Reshaping a nanobody against a Vibrio GreA/GreB domain protein

The surface this nanobody covered was rich in aromatic and aliphatic side chains. A helix contributed a tyrosine and a leucine, neighbouring strands formed a hydrophobic patch with an arginine nearby, and a loop presented a phenylalanine. The target was a transcription elongation factor GreA/GreB C-terminal domain-containing protein from Vibrio. All structures and binding changes described here are computational predictions, not experimental observations.

Target sequence: MEDIYPYENFDIKRRANIGDRVKFFDEERNKSYQIILVSNKKSNPNDGLISIYSYLGSSIFRLSENDNFELYIFGEKRKYKIKNISHEKTINNKR

Starting nanobody: QVQLQESGGGLVQAGGSLRLSCTTSGFDFDDYPISWFRQAPGEEREFVGEIAGIFGETRYADSVKGRFTISRDNAKNTFYLQMNSLKTEDTAVYYCARARSPRISNSEEWYDPWGQGTQVTVSS

This is the structural model for those sequences.
């Protein structure tokens, strides 16, 4: 087993964390979503600021691009795919 | 300590409108569903409608579809039930309740806590 080369360490996938904008897709319903993960104190769902402790936020937290996750909405399982994760530096200063 | 309190009930003529409020306190946003139920005298509680905590999706019992709308105002920690085109059959005590789990069906056993209820009376 080969040792990790410094350049190849850049294969570490970004994982969704506080301050990230996360885009995801419901293929069955052909609908796209985006949120920004935040702490409880900064939560504001109307503005797309979703706490990592909420049902939605905790389901996305630490996932990477192309990961799938599931939610239950009205007792029915819905499947989503993470499409993009990007850092939102300015969000850390909001609320 | 999670608490729910309904308000806005009253007497209204058939064909009229009324908006109920469900004010919440004692919990952080956790995006679990909030549901409205109603109970007419001598009847079992019946599901009216539900708003999912995520994406703002709603669903309704067939008897109220197209007439009732659930919404929320996060700044006021309040959920609303807008009731339009009211019928005498809508007369009941209306309750709001928080789902115990995001996987909840519309059975009342899956909700805790409940509000105390607010009376709606629709006269002909």

Residues are numbered sequentially along each chain, not by an antibody scheme. At the start, all three of the nanobody's binding loops, or CDRs, touched the target. In CDR1, Asp31 hydrogen bonded to the backbone of target Tyr55 and Leu56. In CDR2, Ile54 and Phe55 lay against the hydrophobic surface, while Glu50, Ala52, Glu57 and Arg59 gathered around target Phe74. In CDR3, Pro102 met target Tyr55 and Arg103 met target Tyr72. Each mutant was made from, and compared with, the best design so far, called the working design.

Mutant 1. Changing alanine 52 to methionine in CDR2 was predicted to weaken binding. The alanine had touched only target Phe74, whereas the longer methionine also reached target Tyr55 and Ile73. The extra contact brought no benefit, possibly because a bulky hydrophobic side chain was hard to accommodate here.

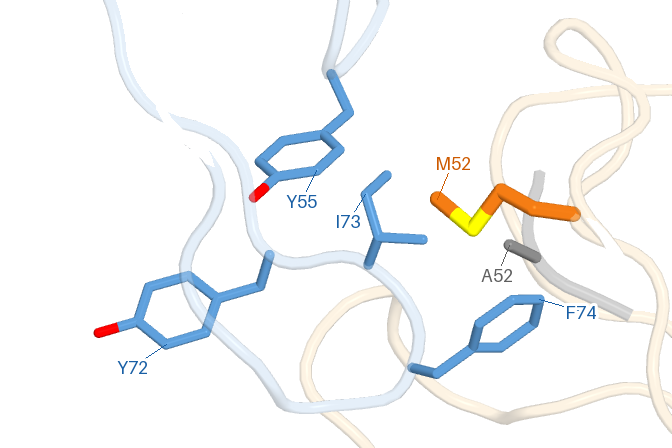
Alanine 52 to methionine beside target Tyr55, Tyr72, Ile73 and Phe74, with the old side chain in gray, the new one in orange and target residues in blue. In every panel, a dashed line is a polar contact in that particular model; the discussion ignores those that don't recur across predictions.

Mutant 2. With alanine 52 to aspartate, computed binding went up. Asp52 kept the contact with target Phe74 and added target Ile73, while binder Phe29 came to rest against target Asn40. The carboxylate made no salt bridge with the target, so its compact shape or an effect on the loop may have been what helped. This mutant became the working design.

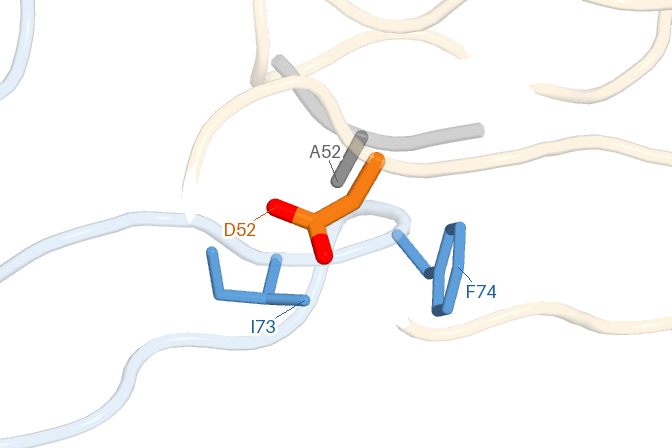
Alanine 52 to aspartate, with target Ile73 and Phe74.

Mutant 3. The substitution of proline 33 to tyrosine in CDR1 made the modelled interface deteriorate sharply. The proline had no lasting target contact, and the tyrosine both leaned on target Phe74 and hydrogen bonded to its backbone. However, the nanobody shifted, and its Tyr32, Ile54 and Arg103 lost touch with target Tyr55, Leu71 and Tyr72, respectively. Those losses may have outweighed the local gain.

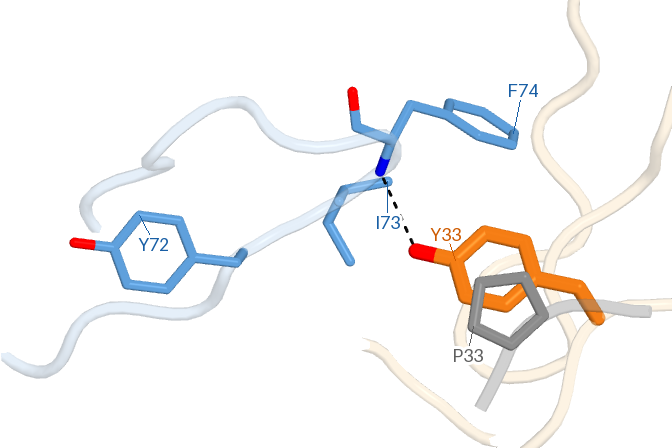
Proline 33 to tyrosine, with target Tyr72, Ile73 and Phe74.

Mutant 4. Computed binding went down on changing phenylalanine 55 to leucine in CDR2. The ring had spanned target Phe24, Tyr33, Leu71, Ile73 and Tyr80, and leucine held all of these but Ile73. Among other rearrangements, binder Asp31 lost its hydrogen bond to target Leu56. A smaller, branched side chain probably filled this aromatic patch less well.

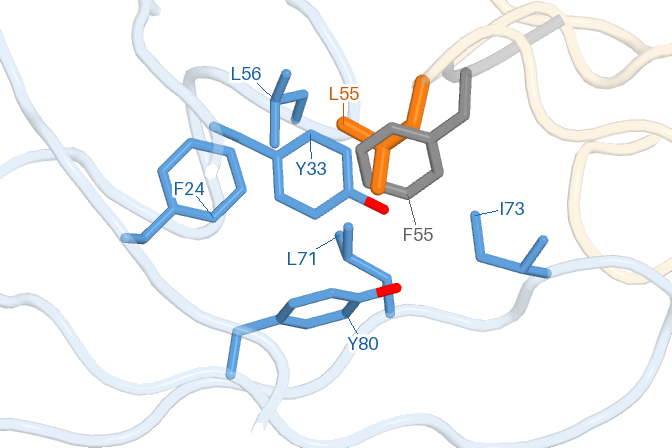
Phenylalanine 55 to leucine among target Phe24, Tyr33, Leu56, Leu71, Ile73 and Tyr80.

Mutant 5. Isoleucine 51 to leucine and phenylalanine 55 to arginine in CDR2, together with isoleucine 104 to valine in CDR3, were predicted to weaken binding greatly. The two isoleucines had only grazed target Phe74 and Gly75, respectively, and the mutant could not be placed reliably on the target. Putting a charge into the hydrophobic site of binder Phe55 was the likeliest cause, though none of these substitutions was tested alone.

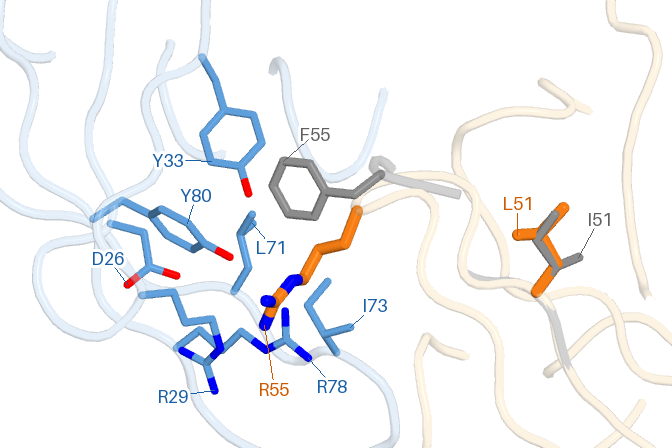
Phenylalanine 55 to arginine and isoleucine 51 to leucine, overlaid on the earlier design's pose near target Tyr33, Leu71, Ile73 and Tyr80.

Mutant 6. Three substitutions, phenylalanine 29 to leucine and aspartate 31 to leucine in CDR1 and phenylalanine 55 to leucine in CDR2, lowered computed binding. Neither CDR1 leucine held on to the target, so the contact with target Asn40 and the hydrogen bonds to target Tyr55 and Leu56 disappeared. Binder Leu55 stayed in the hydrophobic patch, trading target Ile73 for Leu56. A leucine side chain cannot hydrogen bond, which plausibly explained part of the loss.

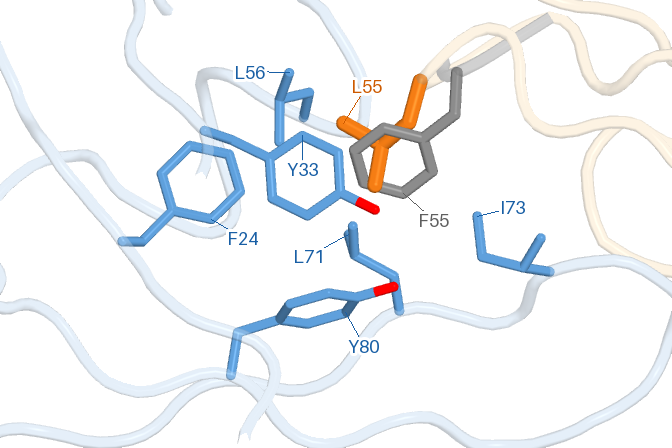
Phenylalanine 55 to leucine, with target Phe24, Tyr33, Leu56, Leu71, Ile73 and Tyr80.

Mutant 7. After serine 101 to isoleucine in CDR3, computed binding fell steeply. Unlike the serine, the isoleucine settled against target Tyr55, but binder Asp31 lost its contact with that residue and both of its hydrogen bonds to the target backbone. One hydrophobic contact was apparently a poor exchange for that polar anchor.

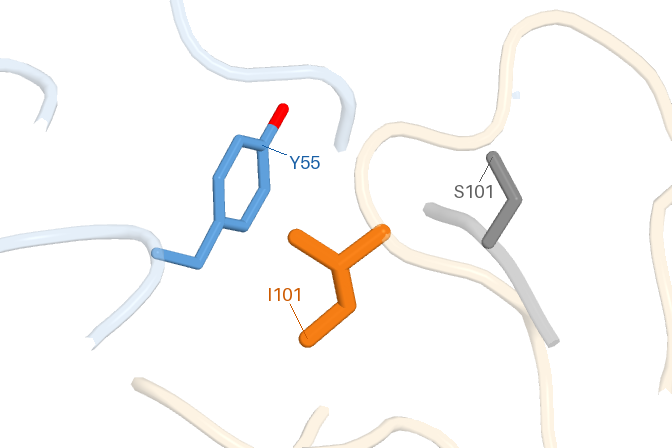
Serine 101 to isoleucine beside target Tyr55.

Mutant 8. Changing arginine 59 to tyrosine in CDR2 made the modelled interface deteriorate. Both side chains rested on target Phe74, so the contacts did not explain the difference. Offering one aromatic ring to another was not enough in itself.

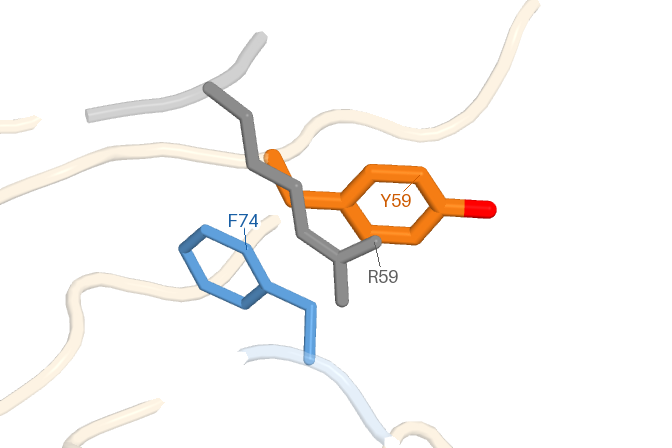
Arginine 59 to tyrosine beside target Phe74.

Mutant 9. Phenylalanine 29 to tyrosine in CDR1, with serine 101 to isoleucine and isoleucine 104 to arginine in CDR3, was predicted to strengthen binding. Binder position 29 moved from target Asn40 to Ser54, Ile101 met target Tyr55, and Arg104 found no stable partner. Binder Pro102 and Arg103 lost their contacts, but this time Asp31 kept its hydrogen bonds. The accompanying substitutions may have let Ile101 fit without dislodging that anchor, although the credit could not be divided. All three entered the working design.

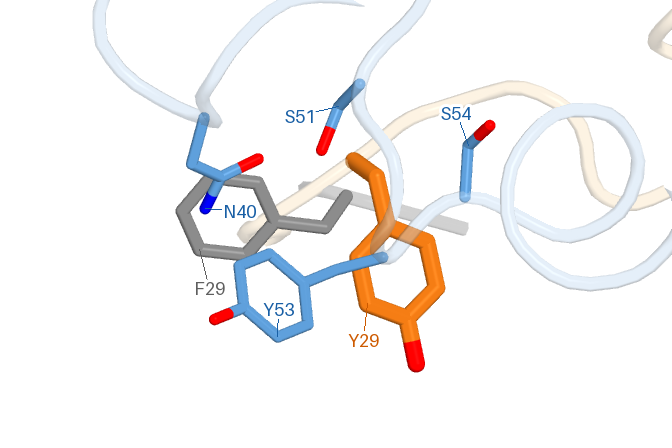
Phenylalanine 29 to tyrosine, with target Asn40, Ser51, Tyr53 and Ser54.

Mutant 10. With isoleucine 54 to glutamate in CDR2, the modelled interface deteriorated severely. The isoleucine had nestled among target Tyr55, Leu56 and Leu71, and with glutamate no dependable bound arrangement emerged. Burying a carboxylate among largely nonpolar groups strips away its water with little compensation, a likely reason for the result.

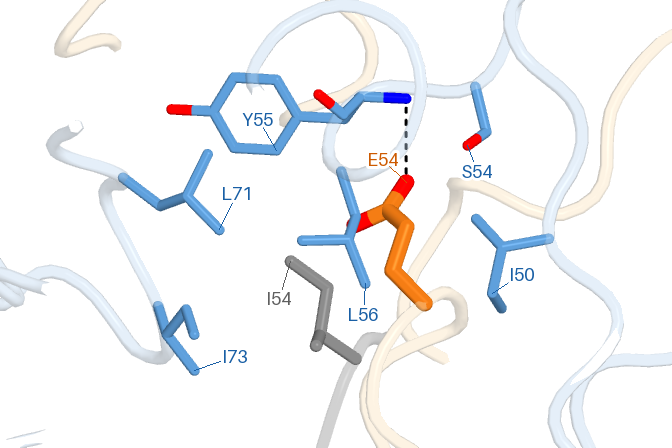
Isoleucine 54 to glutamate near target Tyr55, Leu56, Leu71 and Ile73.

Mutant 11. Phenylalanine 55 to leucine, made in the updated working design, sent computed binding down. The leucine lost target Ile73 while picking up target Phe24 and Leu56, and binder Glu57 gained a salt bridge to target Lys31 and a hydrogen bond to target Tyr33. Meanwhile, CDR1 gave up several contacts, including the bond from Asp31 to target Leu56. The ring may therefore have helped to seat the whole nanobody.

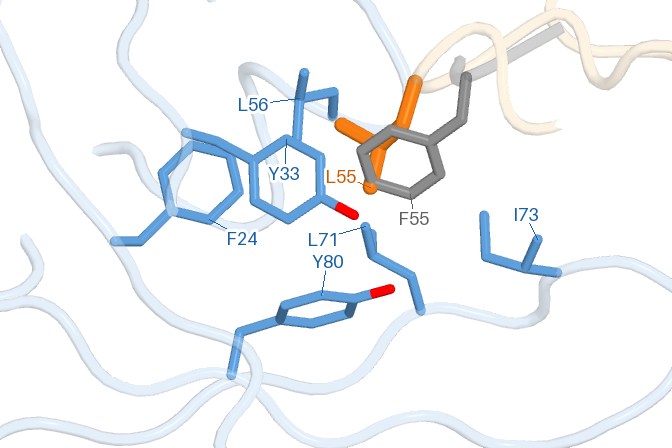
Phenylalanine 55 to leucine against target Phe24, Tyr33, Leu56, Leu71, Ile73 and Tyr80.

Mutant 12. Combining aspartate 30 to asparagine in CDR1, glutamate 50 to aspartate in CDR2 and isoleucine 101 to leucine in CDR3 was predicted to weaken binding substantially. Asn30 brushed target Pro45, Asp50 still touched target Phe74, and Leu101 still touched target Tyr55. Binder Arg59 even gained a hydrogen bond to the backbone of target Phe74. Nothing in these contacts accounted for so large a loss from conservative substitutions.

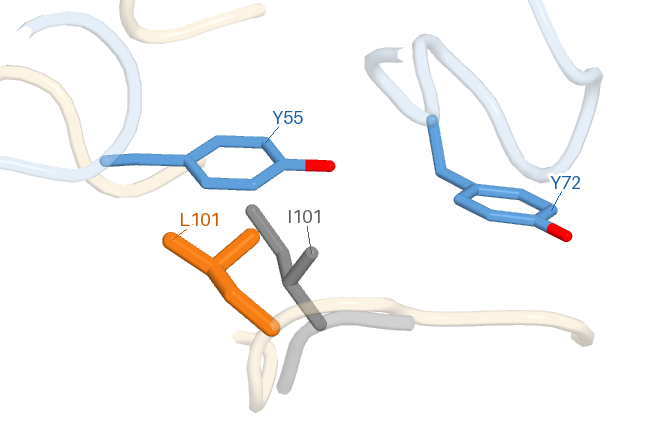
Isoleucine 101 to leucine, with target Tyr55 and Tyr72.

Mutant 13. Computed binding dropped sharply with glutamate 57 to tyrosine in CDR2. Both residues lay against target Phe74, but only glutamate formed a salt bridge with target Arg78. The neutral tyrosine could not replace that charge pairing, which was probably the more valuable role of this position.

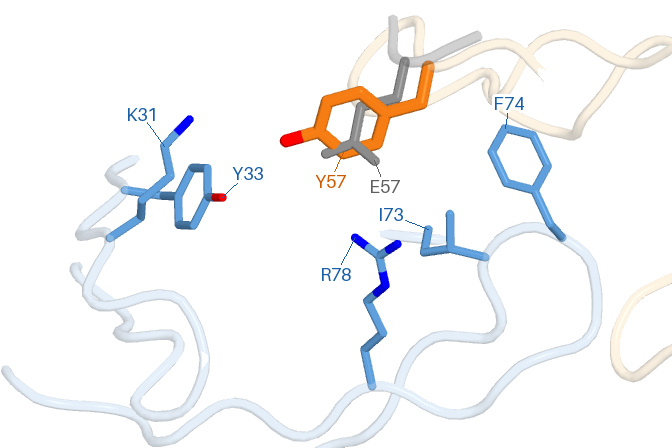
Glutamate 57 to tyrosine, with target Lys31, Tyr33, Ile73, Phe74 and Arg78.

Mutant 14. Changing aspartate 31 to asparagine in CDR1 caused a large deterioration of the modelled interface. A hydrogen bond to target Ser54 replaced those to the backbone of target Tyr55 and Leu56, and binder Tyr29 lost its contact with target Ser54. Backbone NH groups at the start of a helix suit a negatively charged acceptor, so a neutral amide was likely a poor stand-in despite its similar shape.

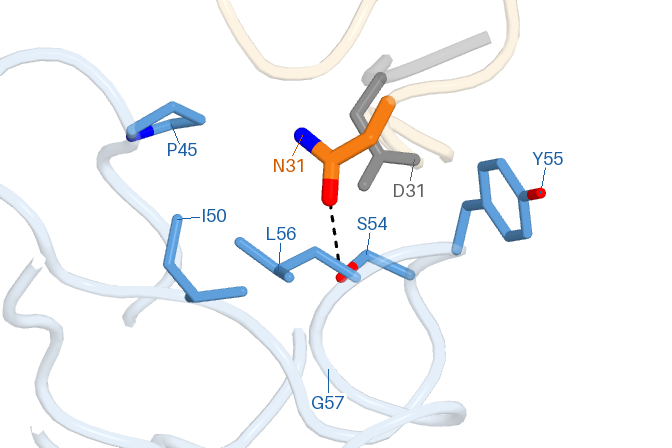
Aspartate 31 to asparagine near target Ser54, Tyr55, Leu56 and Gly57.

Mutant 15. Phenylalanine 55 to methionine in CDR2 was predicted to weaken binding by a wide margin. Methionine retained target Tyr33 and Tyr80 but let go of target Leu71 and Ile73. Although hydrophobic, its narrow, flexible chain seemed unable to cover the patch as a flat ring did.

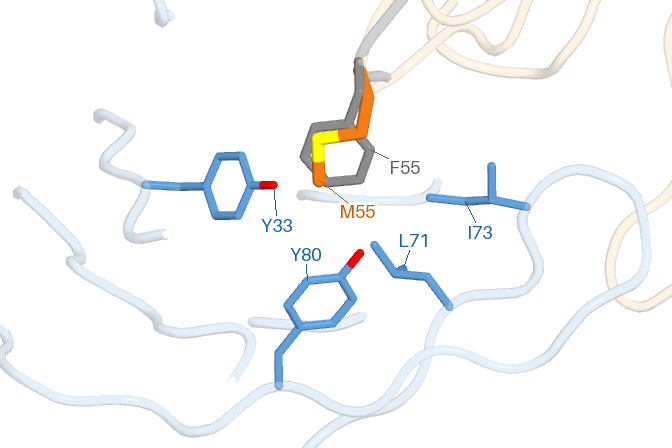
Phenylalanine 55 to methionine, with target Tyr33, Leu71, Ile73 and Tyr80.

Mutant 16. With aspartate 52 to isoleucine in CDR2, computed binding went far down. The aspartate had sat against target Ile73 and Phe74, whereas the mutant's position on the target was too uncertain to assign contacts. Together with the methionine result, this suggested that position 52 tolerated hydrophobic bulk poorly, despite its nonpolar neighbours.

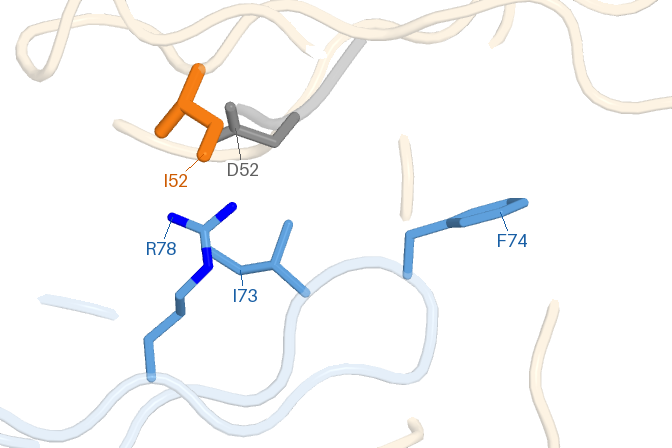
Aspartate 52 to isoleucine, with target Ile73, Phe74 and Arg78.

Mutant 17. Proline 33 to tyrosine, made in the updated working design, improved the modelled interface. As in mutant 3, the tyrosine reached target Phe74 and hydrogen bonded to its backbone, while some contacts of binder Tyr32 and Ile54 were lost. This time, however, binder Tyr29 gained target Asn40, Asp30 bonded to the backbone of target Tyr55, and Phe55 regained target Phe24. The substitutions from mutant 9 had apparently changed how the ring was accommodated, and it joined the working design.

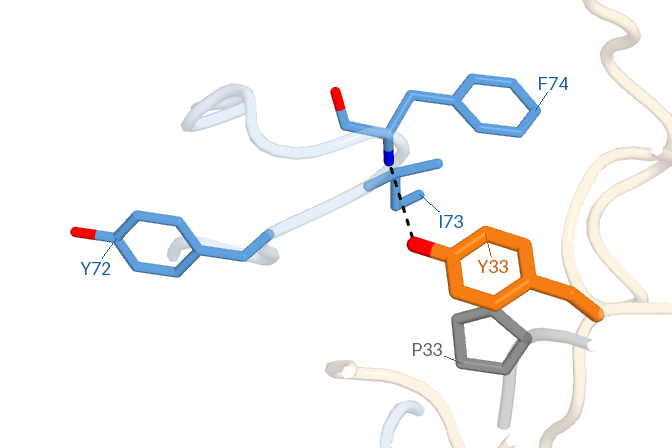
Proline 33 to tyrosine beside target Tyr72, Ile73 and Phe74.

Mutant 18. Changing tyrosine 29 to phenylalanine in CDR1 was predicted to weaken binding greatly. The tyrosine had lain against target Asn40, Tyr53 and Ser54, but phenylalanine made no persistent contact. Binder Asp30 and Asp31 each lost a hydrogen bond to the target backbone, despite some new packing nearby. This isolated the hydroxyl as important in this design, perhaps because it suited the polar surroundings and helped position CDR1.

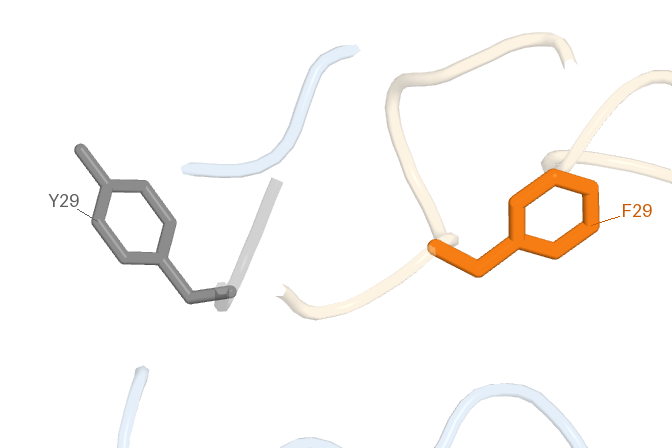
Tyrosine 29 to phenylalanine, with the old binder overlaid on the new pose and no target residue near enough to be drawn.

Mutant 19. The modelled interface deteriorated badly with phenylalanine 55 to isoleucine in CDR2. The ring had contacted target Phe24, Tyr33, Leu71, Ile73 and Tyr80, and without it no trustworthy complex was obtained. Isoleucine is shorter and branches close to the backbone, so it probably could not reach across the patch.

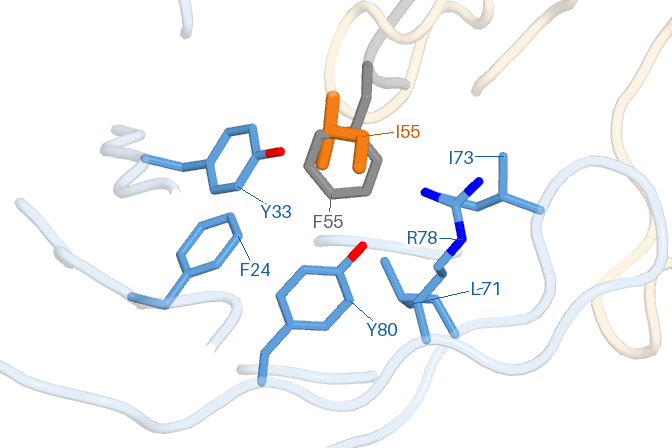
Phenylalanine 55 to isoleucine, with target Phe24, Tyr33, Leu71, Ile73, Arg78 and Tyr80.

The best design overall was mutant 17, with predicted binding far stronger than at the start. It carried phenylalanine 29 to tyrosine, proline 33 to tyrosine, alanine 52 to aspartate, serine 101 to isoleucine and isoleucine 104 to arginine.

Final nanobody: QVQLQESGGGLVQAGGSLRLSCTTSGFDYDDYYISWFRQAPGEEREFVGEIDGIFGETRYADSVKGRFTISRDNAKNTFYLQMNSLKTEDTAVYYCARARIPRRSNSEEWYDPWGQGTQVTVSS

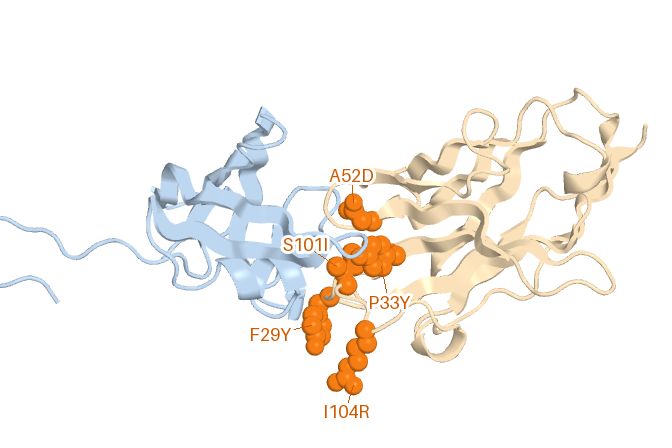
The whole final complex, with the target in pale blue, the binder in pale orange and side chains that differ from the start as orange spheres.

Against this target, the predictions favored a hydrophobic centre held between acidic anchors. Binder position 55 preferred phenylalanine for the patch around target Tyr33, Leu71, Ile73 and Tyr80, and position 54 preferred nonpolar isoleucine beside target Leu56. The anchors were binder Asp31, on the backbone of target Tyr55 and Leu56, and binder Glu57, paired with target Arg78. Near target Ile73 and Phe74, the modelled interface was best with a compact aspartate at binder position 52 and arginine retained at 59.

The predictions also favored tyrosines at binder positions 29 and 33, the first against target Asn40, Tyr53 and Ser54 and the second on target Phe74. Context mattered: binder Tyr33 helped only once Tyr29, Ile101 and Arg104 were present, and Ile101 was harmful when introduced alone. They argued against charge in the hydrophobic centre, nonaromatic replacements at 55, hydrophobic bulk at 52, neutral residues at 31 or 57, and new contacts gained at the cost of the Asp31 hydrogen bonds.